# Side-chain replacements in a nanobody against a Paenibacillus DUF2642 protein

Target, a DUF2642 domain-containing protein from an unclassified Paenibacillus: MSIISNGNQILPGTAIYSLLKRHIGSIIYITTSTGNEEGQLMAFNANFLTITTTALETKYVLTAELVSFTFRS

Starting nanobody (numbered sequentially, like the target): EVQLVESGGGLVQAGGSLRLSCAASGFSVRRGLFTWYRQAPGKEREWVAAIDVDGIPFYADSVKGRFTISRDNSKNTVYLQMNSLKPEDTAVYYCNVKIKGRSGRVEEYWGQGTQVTVSS

Modelled complex:
Amino acid sequence: MSIISNGNQILPGTAIYSLLKRHIGSIIYITTSTGNEEGQLMAFNANFLTITTTALETKYVLTAELVSFTFRS
Amino acid sequence: EVQLVESGGGLVQAGGSLRLSCAASGFSVRRGLFTWYRQAPGKEREWVAAIDVDGIPFYADSVKGRFTISRDNSKNTVYLQMNSLKPEDTAVYYCNVKIKGRSGRVEEYWGQGTQVTVSS
Repeated sequence: MSIISNGNQILPGTAIYSLLKRHIGSIIYITTSTGNEEGQLMAFNANFLTITTTALETKYVLTAELVSFTFRS
Repeated sequence: EVQLVESGGGLVQAGGSLRLSCAASGFSVRRGLFTWYRQAPGKEREWVAAIDVDGIPFYADSVKGRFTISRDNSKNTVYLQMNSLKPEDTAVYYCNVKIKGRSGRVEEYWGQGTQVTVSS
């Protein structure tokens, strides 16, 4: 499986895809270019992550905005 | 006091169906993020399905198309309808809820679990 280069997309067959898939349902801490987000990781696709925030609101975090993330151990 | 009580587990043959219930008390189910997890012996707890405060459901790939999560506000209960069950679905199923407290803090509660056993 090759990585399809289209900027910051999360594509099947990449390490980041596998990492996120394994942690669906976990609390994720995200740093974006504009700030920080925290919530339960609900789903993702090539272009965005879907989280339920600590305010219990659904938020879509664009993959193009990702800098780093960690999971609650 | 917030409490979650799971029920509906049991023994079923492969291909069969079960409906799990997570009855909530001490808060309205529409205010919580509900998640079903499961844990088979010797394995890590696995995320199965969730329903958010807006009623949007989410599913693990392994159960998509077979399981349906739903919410009944009048009975203050969240359900997991499990169809086309496989032996791999055998596990203790746990209901989890996250609720926003008045201070903005998220509170998390777990049920006791209900055993699901799928025989071949």

All structures and effects described here were computed by a predictive model, and no binding was measured.

## Aspartate 52 to arginine, valine 53 to leucine, lysine 100 to tyrosine

This mutant was expected to be a weaker binder than the starting design, which remained the running best. In CDR2, Asp52 had hydrogen-bonded to target Thr58 and Val53 had packed against target Leu56, while Lys100 in CDR3 only grazed the target. The mutant could not be placed reliably. A long, positive arginine may have been a poor substitute for the hydrogen-bond acceptor at 52.

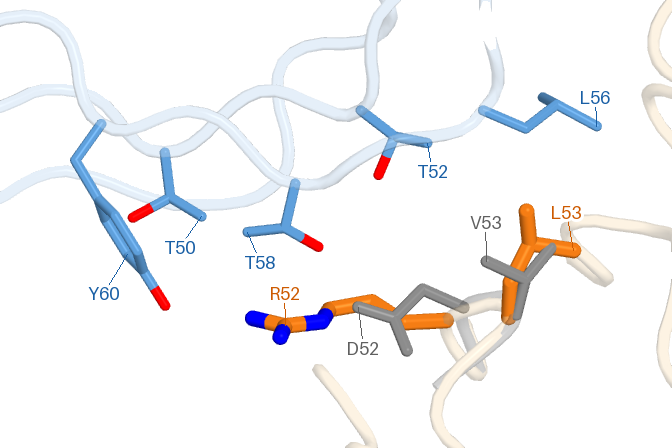
Aspartate 52 to arginine and valine 53 to leucine, overlaid on the earlier pose near target Leu56 and Thr58, with old side chains gray, new ones orange and target residues blue. Dashes in these pictures mark polar contacts in a single prediction; some don't hold up in repeat predictions, and the text doesn't count them.

## Glycine 104 to alanine

Predicted binding was essentially unchanged, and the replacement was not kept. Neither residue made lasting contact from this CDR3 position, so the added methyl group apparently had nothing to engage.

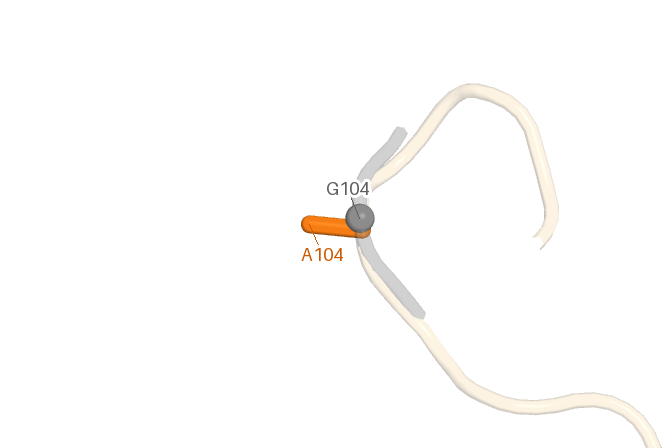
Glycine 104 to alanine, with no target residue near enough to draw.

## Arginine 31 to glutamate, leucine 33 to phenylalanine, lysine 100 to proline

Together these replacements were expected to hurt, and they were dropped. In CDR1, Leu33 had rested against target Gln40, Met42 and Thr52, whereas Arg31, like Lys100, was peripheral. No dependable complex emerged to distinguish the effects of reversed charge, added bulk and a constrained backbone.

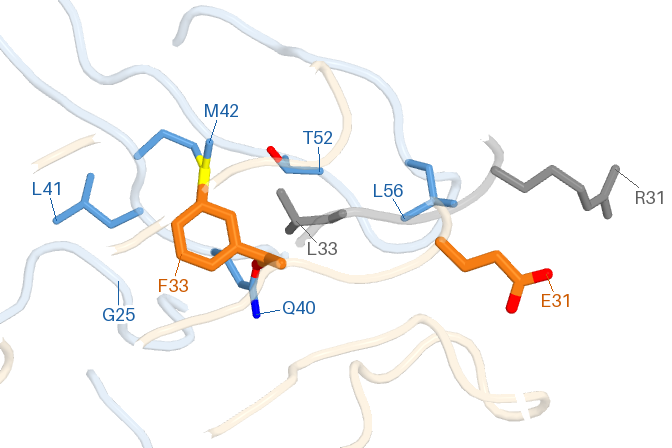
Leucine 33 to phenylalanine and arginine 31 to glutamate, near target Gln40, Met42, Thr52 and Leu56.

## Threonine 35 to arginine, alanine 50 to asparagine, lysine 100 to arginine

Predicted binding was reduced, leaving the starting design in place. Thr35 in CDR1 had hydrogen-bonded to target Gln40, and Ala50 in CDR2 had brushed target Met42. Larger polar residues may have crowded this patch, although the mutant's position was too uncertain to tell.

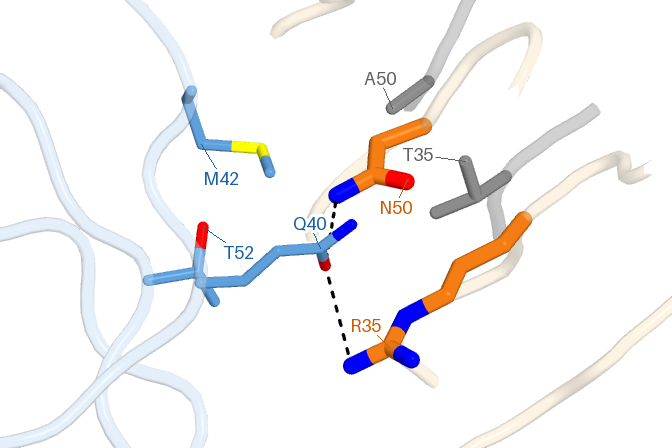
Alanine 50 to asparagine and threonine 35 to arginine, beside target Gln40, Met42 and Thr52.

## Leucine 33 to glutamine

This single replacement was expected to give a stronger binder and became the running best. Leucine had offered only packing, whereas glutamine hydrogen-bonded to target Gln40 and Thr52 and still packed against the latter. Its amide probably suited these polar strand residues better than a hydrocarbon did.

The surrounding contacts shifted too. Binder Trp47, Asp61 and Val106 gained packing against target Met42, Lys21 and Leu56, respectively. Binder Thr35 and Lys98 lost their hydrogen bonds to target Gln40, and binder Tyr37 lost its bond to the backbone of target Gly25.

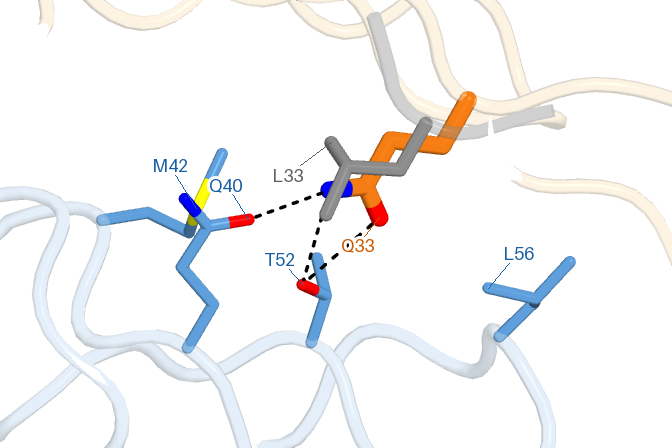
Leucine 33 to glutamine, among target Gln40, Met42, Thr52 and Leu56.

## Phenylalanine 58 to glycine, lysine 100 to threonine, valine 106 to alanine

A much weaker binder was expected, and the mutant was discarded. Phe58 in CDR2 had covered target Met42 and Thr50, while Lys100 and Val106 in CDR3 lay against target Ala55 and Leu56, respectively. Shortening all three probably removed too much packing surface, and no reliable arrangement was found.

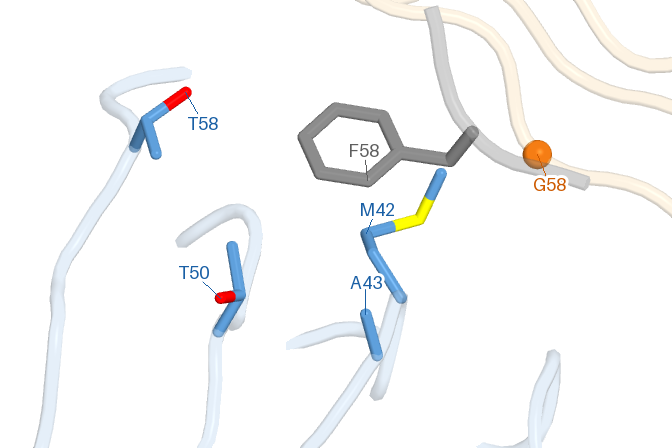
Phenylalanine 58 to glycine, near target Met42, Ala43 and Thr50.

## Valine 53 to lysine, phenylalanine 58 to leucine, isoleucine 99 to valine

These replacements were expected to hurt badly and were not retained. Lysine brought charge to the hydrophobic contact with target Leu56, and leucine removed the flat ring lying on target Met42 and Thr50. Either could explain the lack of a well-defined complex. Ile99 in CDR3 had only skimmed the target.

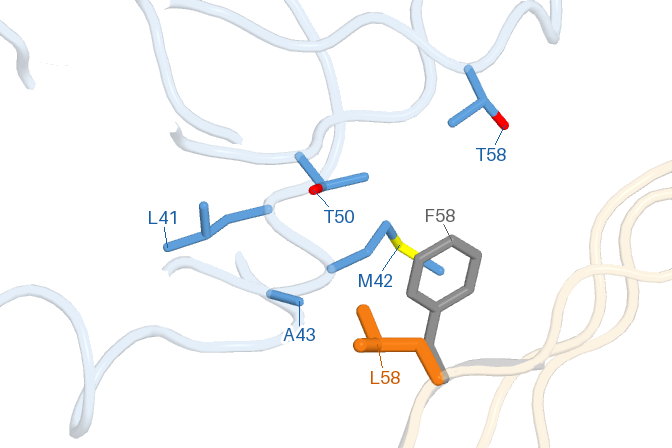
Phenylalanine 58 to leucine, overlaid on the earlier pose near target Met42, Ala43 and Thr50.

## Valine 53 to leucine, isoleucine 99 to valine, glutamate 107 to glycine

Predicted binding was improved, and all three replacements entered the running best. Leu53 packed against target Leu56 as valine had, Val99 remained marginal, and CDR3 position 107 made no persistent contact before or after. The longer leucine may have fitted more snugly, but the contacts did not explain the gain.

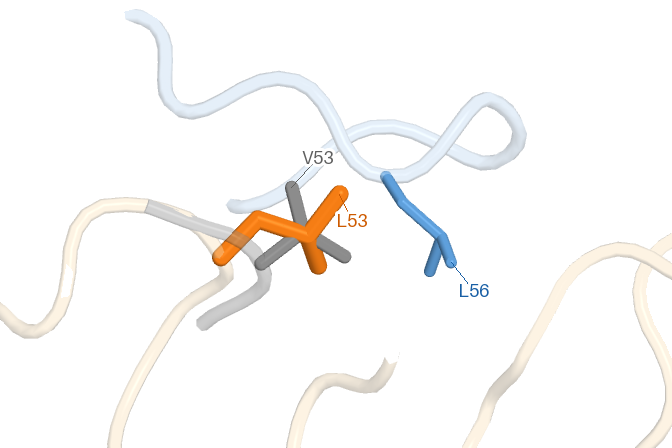
Valine 53 to leucine, next to target Leu56.

## Leucine 53 to proline

On its own, this replacement sharply reduced predicted binding, so leucine stayed. Leu53 had packed against target Leu56, but the proline mutant had no trustworthy placement. Proline reaches less far and restricts the backbone, so it may have both lost that contact and distorted CDR2.

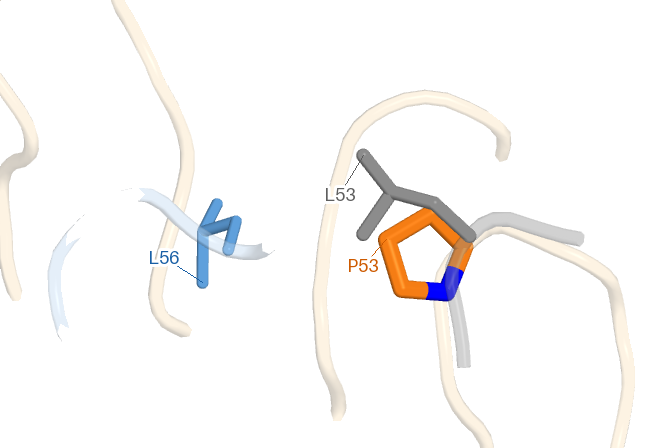
Leucine 53 to proline, beside target Leu56.

## Arginine 31 to tyrosine, glutamine 33 to tyrosine, phenylalanine 58 to tryptophan

The mutant was expected to be a weaker binder and was set aside. Tyr33 kept the hydrogen bond to target Thr52 and reached target Leu56, but lost the bond to target Gln40. Trp58 covered the same residues as phenylalanine, and position 31 stayed out of contact. Elsewhere, binder Asp52 lost its bond to target Thr58, and binder Asp61 its packing on target Lys21. The added bulk apparently did not compensate.

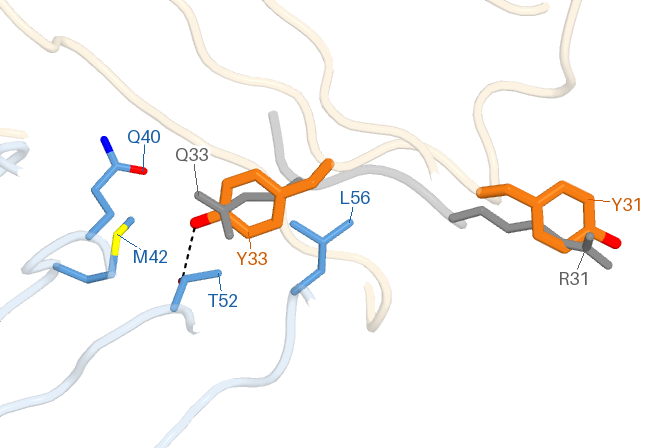
Glutamine 33 to tyrosine and arginine 31 to tyrosine, near target Gln40, Thr52 and Leu56.

## Glutamine 33 to alanine, aspartate 52 to glutamate, valine 106 to asparagine

Predicted binding was greatly reduced, and the running best stood. Alanine could not make the hydrogen bonds of Gln33, and asparagine put a polar group where Val106 had met target Leu56. Both seemed harsher changes than lengthening the acid that bonded to target Thr58, but no reliable complex was available to check.

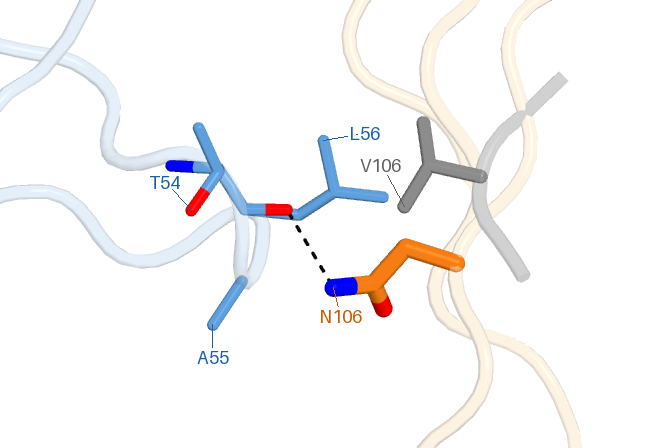
Valine 106 to asparagine, near target Thr54, Ala55 and Leu56.

## Alanine 50 to arginine, phenylalanine 58 to tyrosine, lysine 98 to arginine

This combination was expected to hurt severely and was rejected. Ala50 had sat at the edge of target Met42, Phe58 had covered target Met42, Ala43 and Thr50, and Lys98 in CDR3 had packed against target Leu56. The mutant's placement was unresolved, though either bulky arginine might have been hard to accommodate.

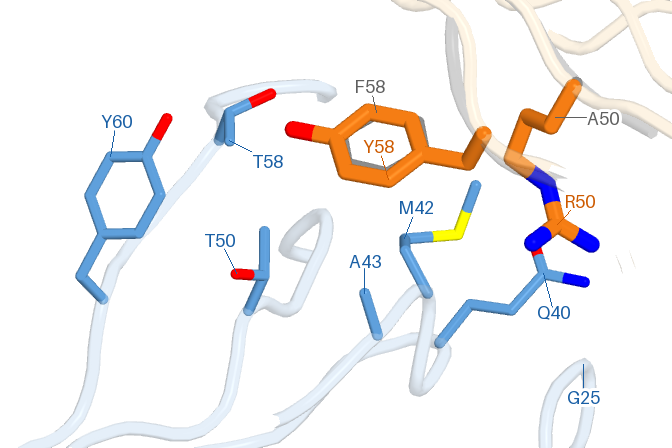
Phenylalanine 58 to tyrosine and alanine 50 to arginine, overlaid on the earlier pose near target Met42, Ala43 and Thr50.

## Lysine 98 to serine

A far weaker binder was expected from this replacement alone, so lysine was retained. Lysine carries a long hydrocarbon stem below its charge, and Lys98 had packed against target Leu56. Serine was probably too short to do so, and the model found no convincing complex.

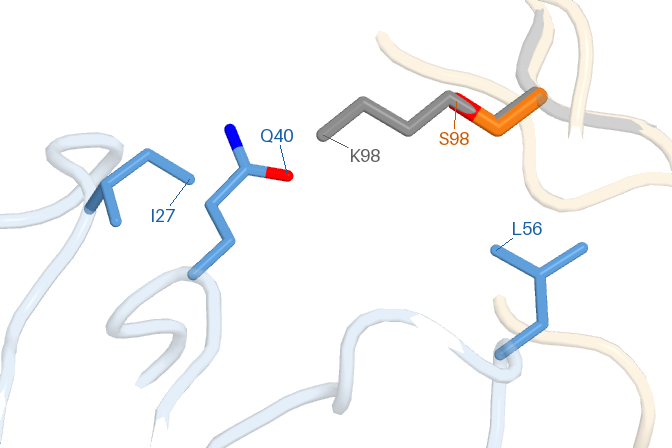
Lysine 98 to serine, overlaid on the earlier pose near target Ile27, Gln40 and Leu56.

## Isoleucine 56 to leucine, proline 57 to threonine, phenylalanine 58 to tyrosine

These CDR2 replacements were expected to help, and the mutant became the running best. Binder Leu56 gained a glancing contact with target Tyr60, while position 57 remained out of contact. Tyr58 packed against target Met42 and Thr50 but no longer Ala43. Such small differences left the gain unexplained, although removing proline may have relaxed the backbone.

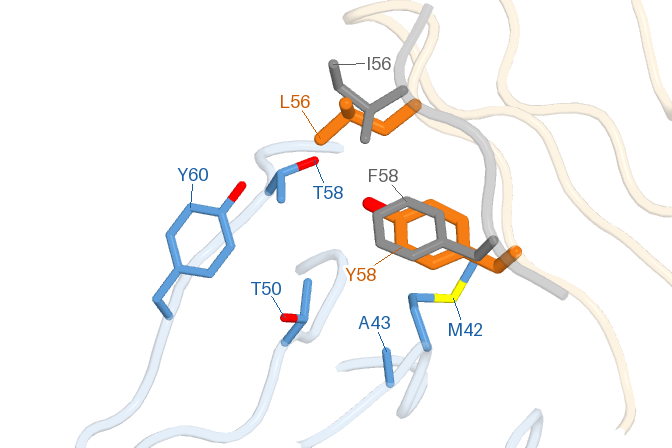
Phenylalanine 58 to tyrosine and isoleucine 56 to leucine, near target Met42, Thr50 and Tyr60.

## Aspartate 52 to glutamate, aspartate 54 to glutamine, tyrosine 58 to phenylalanine

Predicted binding was improved, and this mutant took over as the running best. Glu52 preserved the hydrogen bond to target Thr58, Gln54 gave up a faint contact with that residue, and Phe58 regained packing against target Ala43. The longer acid or the restored packing may have contributed, but neither was tested alone.

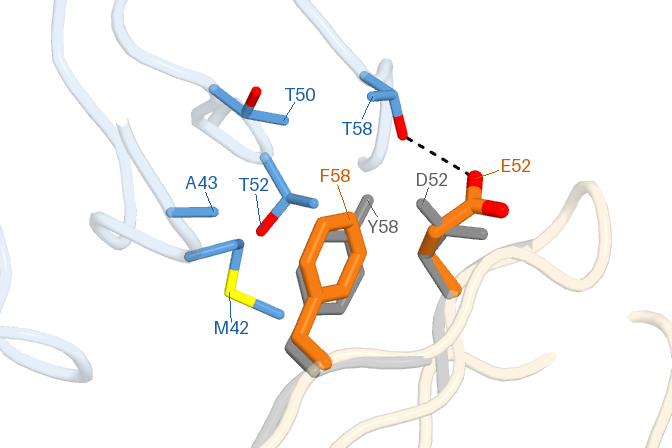
Tyrosine 58 to phenylalanine and aspartate 52 to glutamate, near target Met42, Ala43, Thr50 and Thr58.

## Glutamate 52 to aspartate, leucine 53 to arginine, leucine 56 to tyrosine

The mutant was expected to be a much weaker binder and was not kept. Asp52 still bonded to target Thr58, and Tyr56 grazed target Tyr60. Arg53 packed against target Leu56, hydrogen-bonded to its backbone and formed a salt bridge with target Glu57. These contacts did not explain the loss, although new polar bonds need not repay the cost of stripping water from a charge.

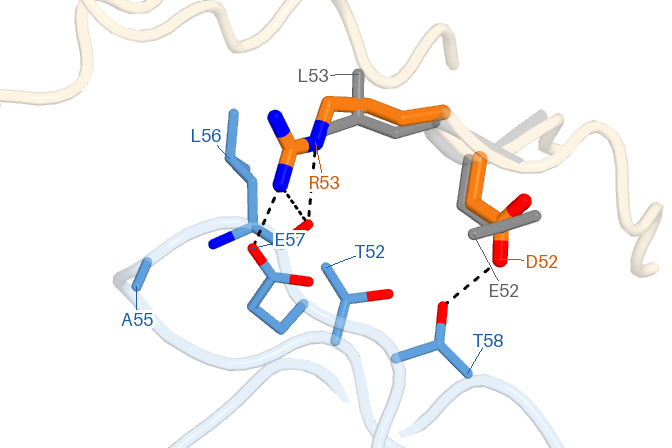
Leucine 53 to arginine and glutamate 52 to aspartate, near target Leu56, Glu57 and Thr58.

## Lysine 100 to phenylalanine

This lone replacement was expected to hurt greatly, and lysine stayed. Lys100 had lain against Ala55 in a target loop, whereas the mutant could not be positioned with confidence. A flexible chain with a water-loving tip may have suited this edge better than a rigid ring.

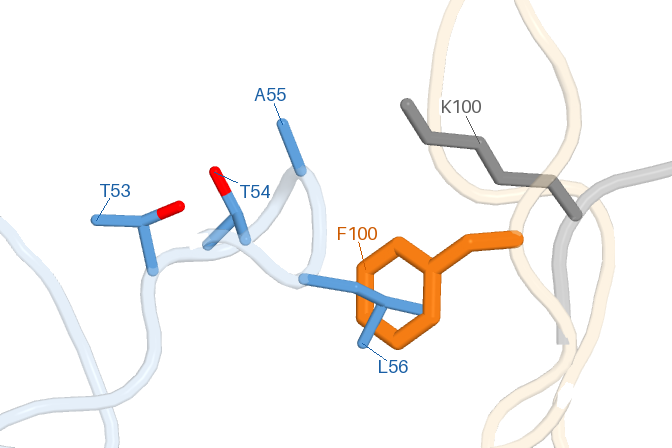
Lysine 100 to phenylalanine, overlaid on the earlier pose near target Thr54, Ala55 and Leu56.

## Glutamate 52 to threonine, leucine 53 to phenylalanine, phenylalanine 58 to tyrosine

Predicted binding was steeply reduced, and the replacements were dropped. Binder Thr52 made no hydrogen bond to target Thr58, Phe53 only skimmed target Leu56, and binder Lys98 lost its packing there. Tyr58 kept the ring's contacts, and binder Leu56 gained packing against target Thr58. The lost bond and looser cover of target Leu56 probably outweighed that addition.

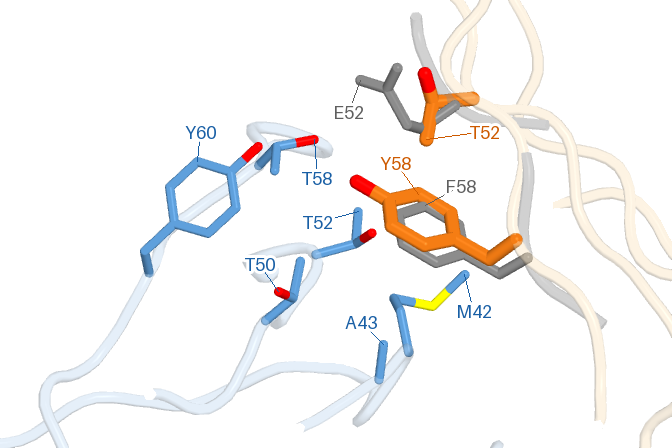
Phenylalanine 58 to tyrosine and glutamate 52 to threonine, near target Met42, Thr50 and Thr58.

## Arginine 30 to lysine, glutamine 33 to leucine, lysine 98 to leucine

A far weaker binder was expected, so the running best was retained. Leu33 packed against target Thr52 but could not hydrogen-bond to it or to target Gln40. Leu98 still met target Leu56, and CDR1 position 30 stayed clear of the target. The missing bonds were a likely cause, consistent with the earlier single replacement at 33.

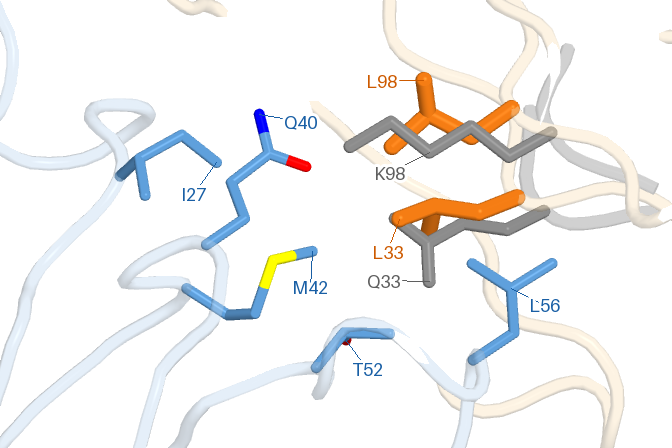
Glutamine 33 to leucine and lysine 98 to leucine, near target Gln40, Thr52 and Leu56.

## The final design and what the target favors

The best design overall was expected to be a much stronger binder than the start, and its interface was modelled with confidence. It carried the new residues Gln33, Glu52, Leu53, Gln54, Leu56, Thr57, Val99 and Gly107.

Final sequence: EVQLVESGGGLVQAGGSLRLSCAASGFSVRRGQFTWYRQAPGKEREWVAAIELQGLTFYADSVKGRFTISRDNSKNTVYLQMNSLKPEDTAVYYCNVKVKGRSGRVGEYWGQGTQVTVSS

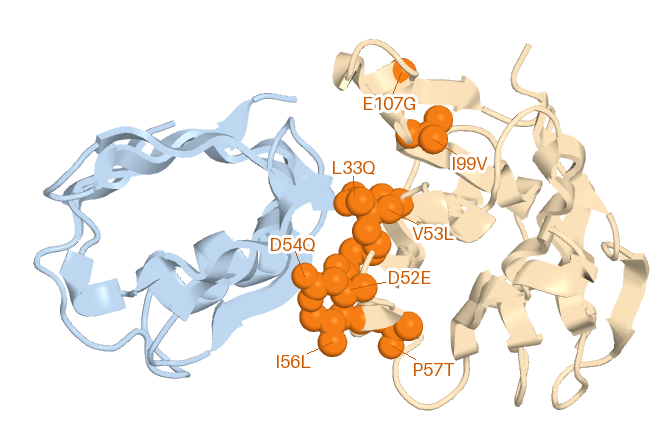
The final complex, with the target pale blue, the binder pale orange and side chains differing from the start as orange spheres.

The predictions favored polar partners for the target's polar strand residues: glutamine at binder position 33 for target Gln40 and Thr52, and an acid at 52 for target Thr58. They favored phenylalanine or tyrosine at 58 over target Met42 and Thr50. Target Leu56 was best served by a cluster of binder Leu53, Lys98 and Val106, with Lys100 on neighboring target Ala55. In the framework, Tyr37 bonded to target Gln40, Trp47 packed against target Ile24 and Gly25, and Asp61 formed a salt bridge with target Lys21, although none of these was varied.

The clearest replacements to avoid, each tested alone, were proline at 53, serine at 98 and phenylalanine at 100. With less certainty, the predictions also disfavored a positive charge at 53, larger polar residues at 35 or 50, and loss of the ring at 58.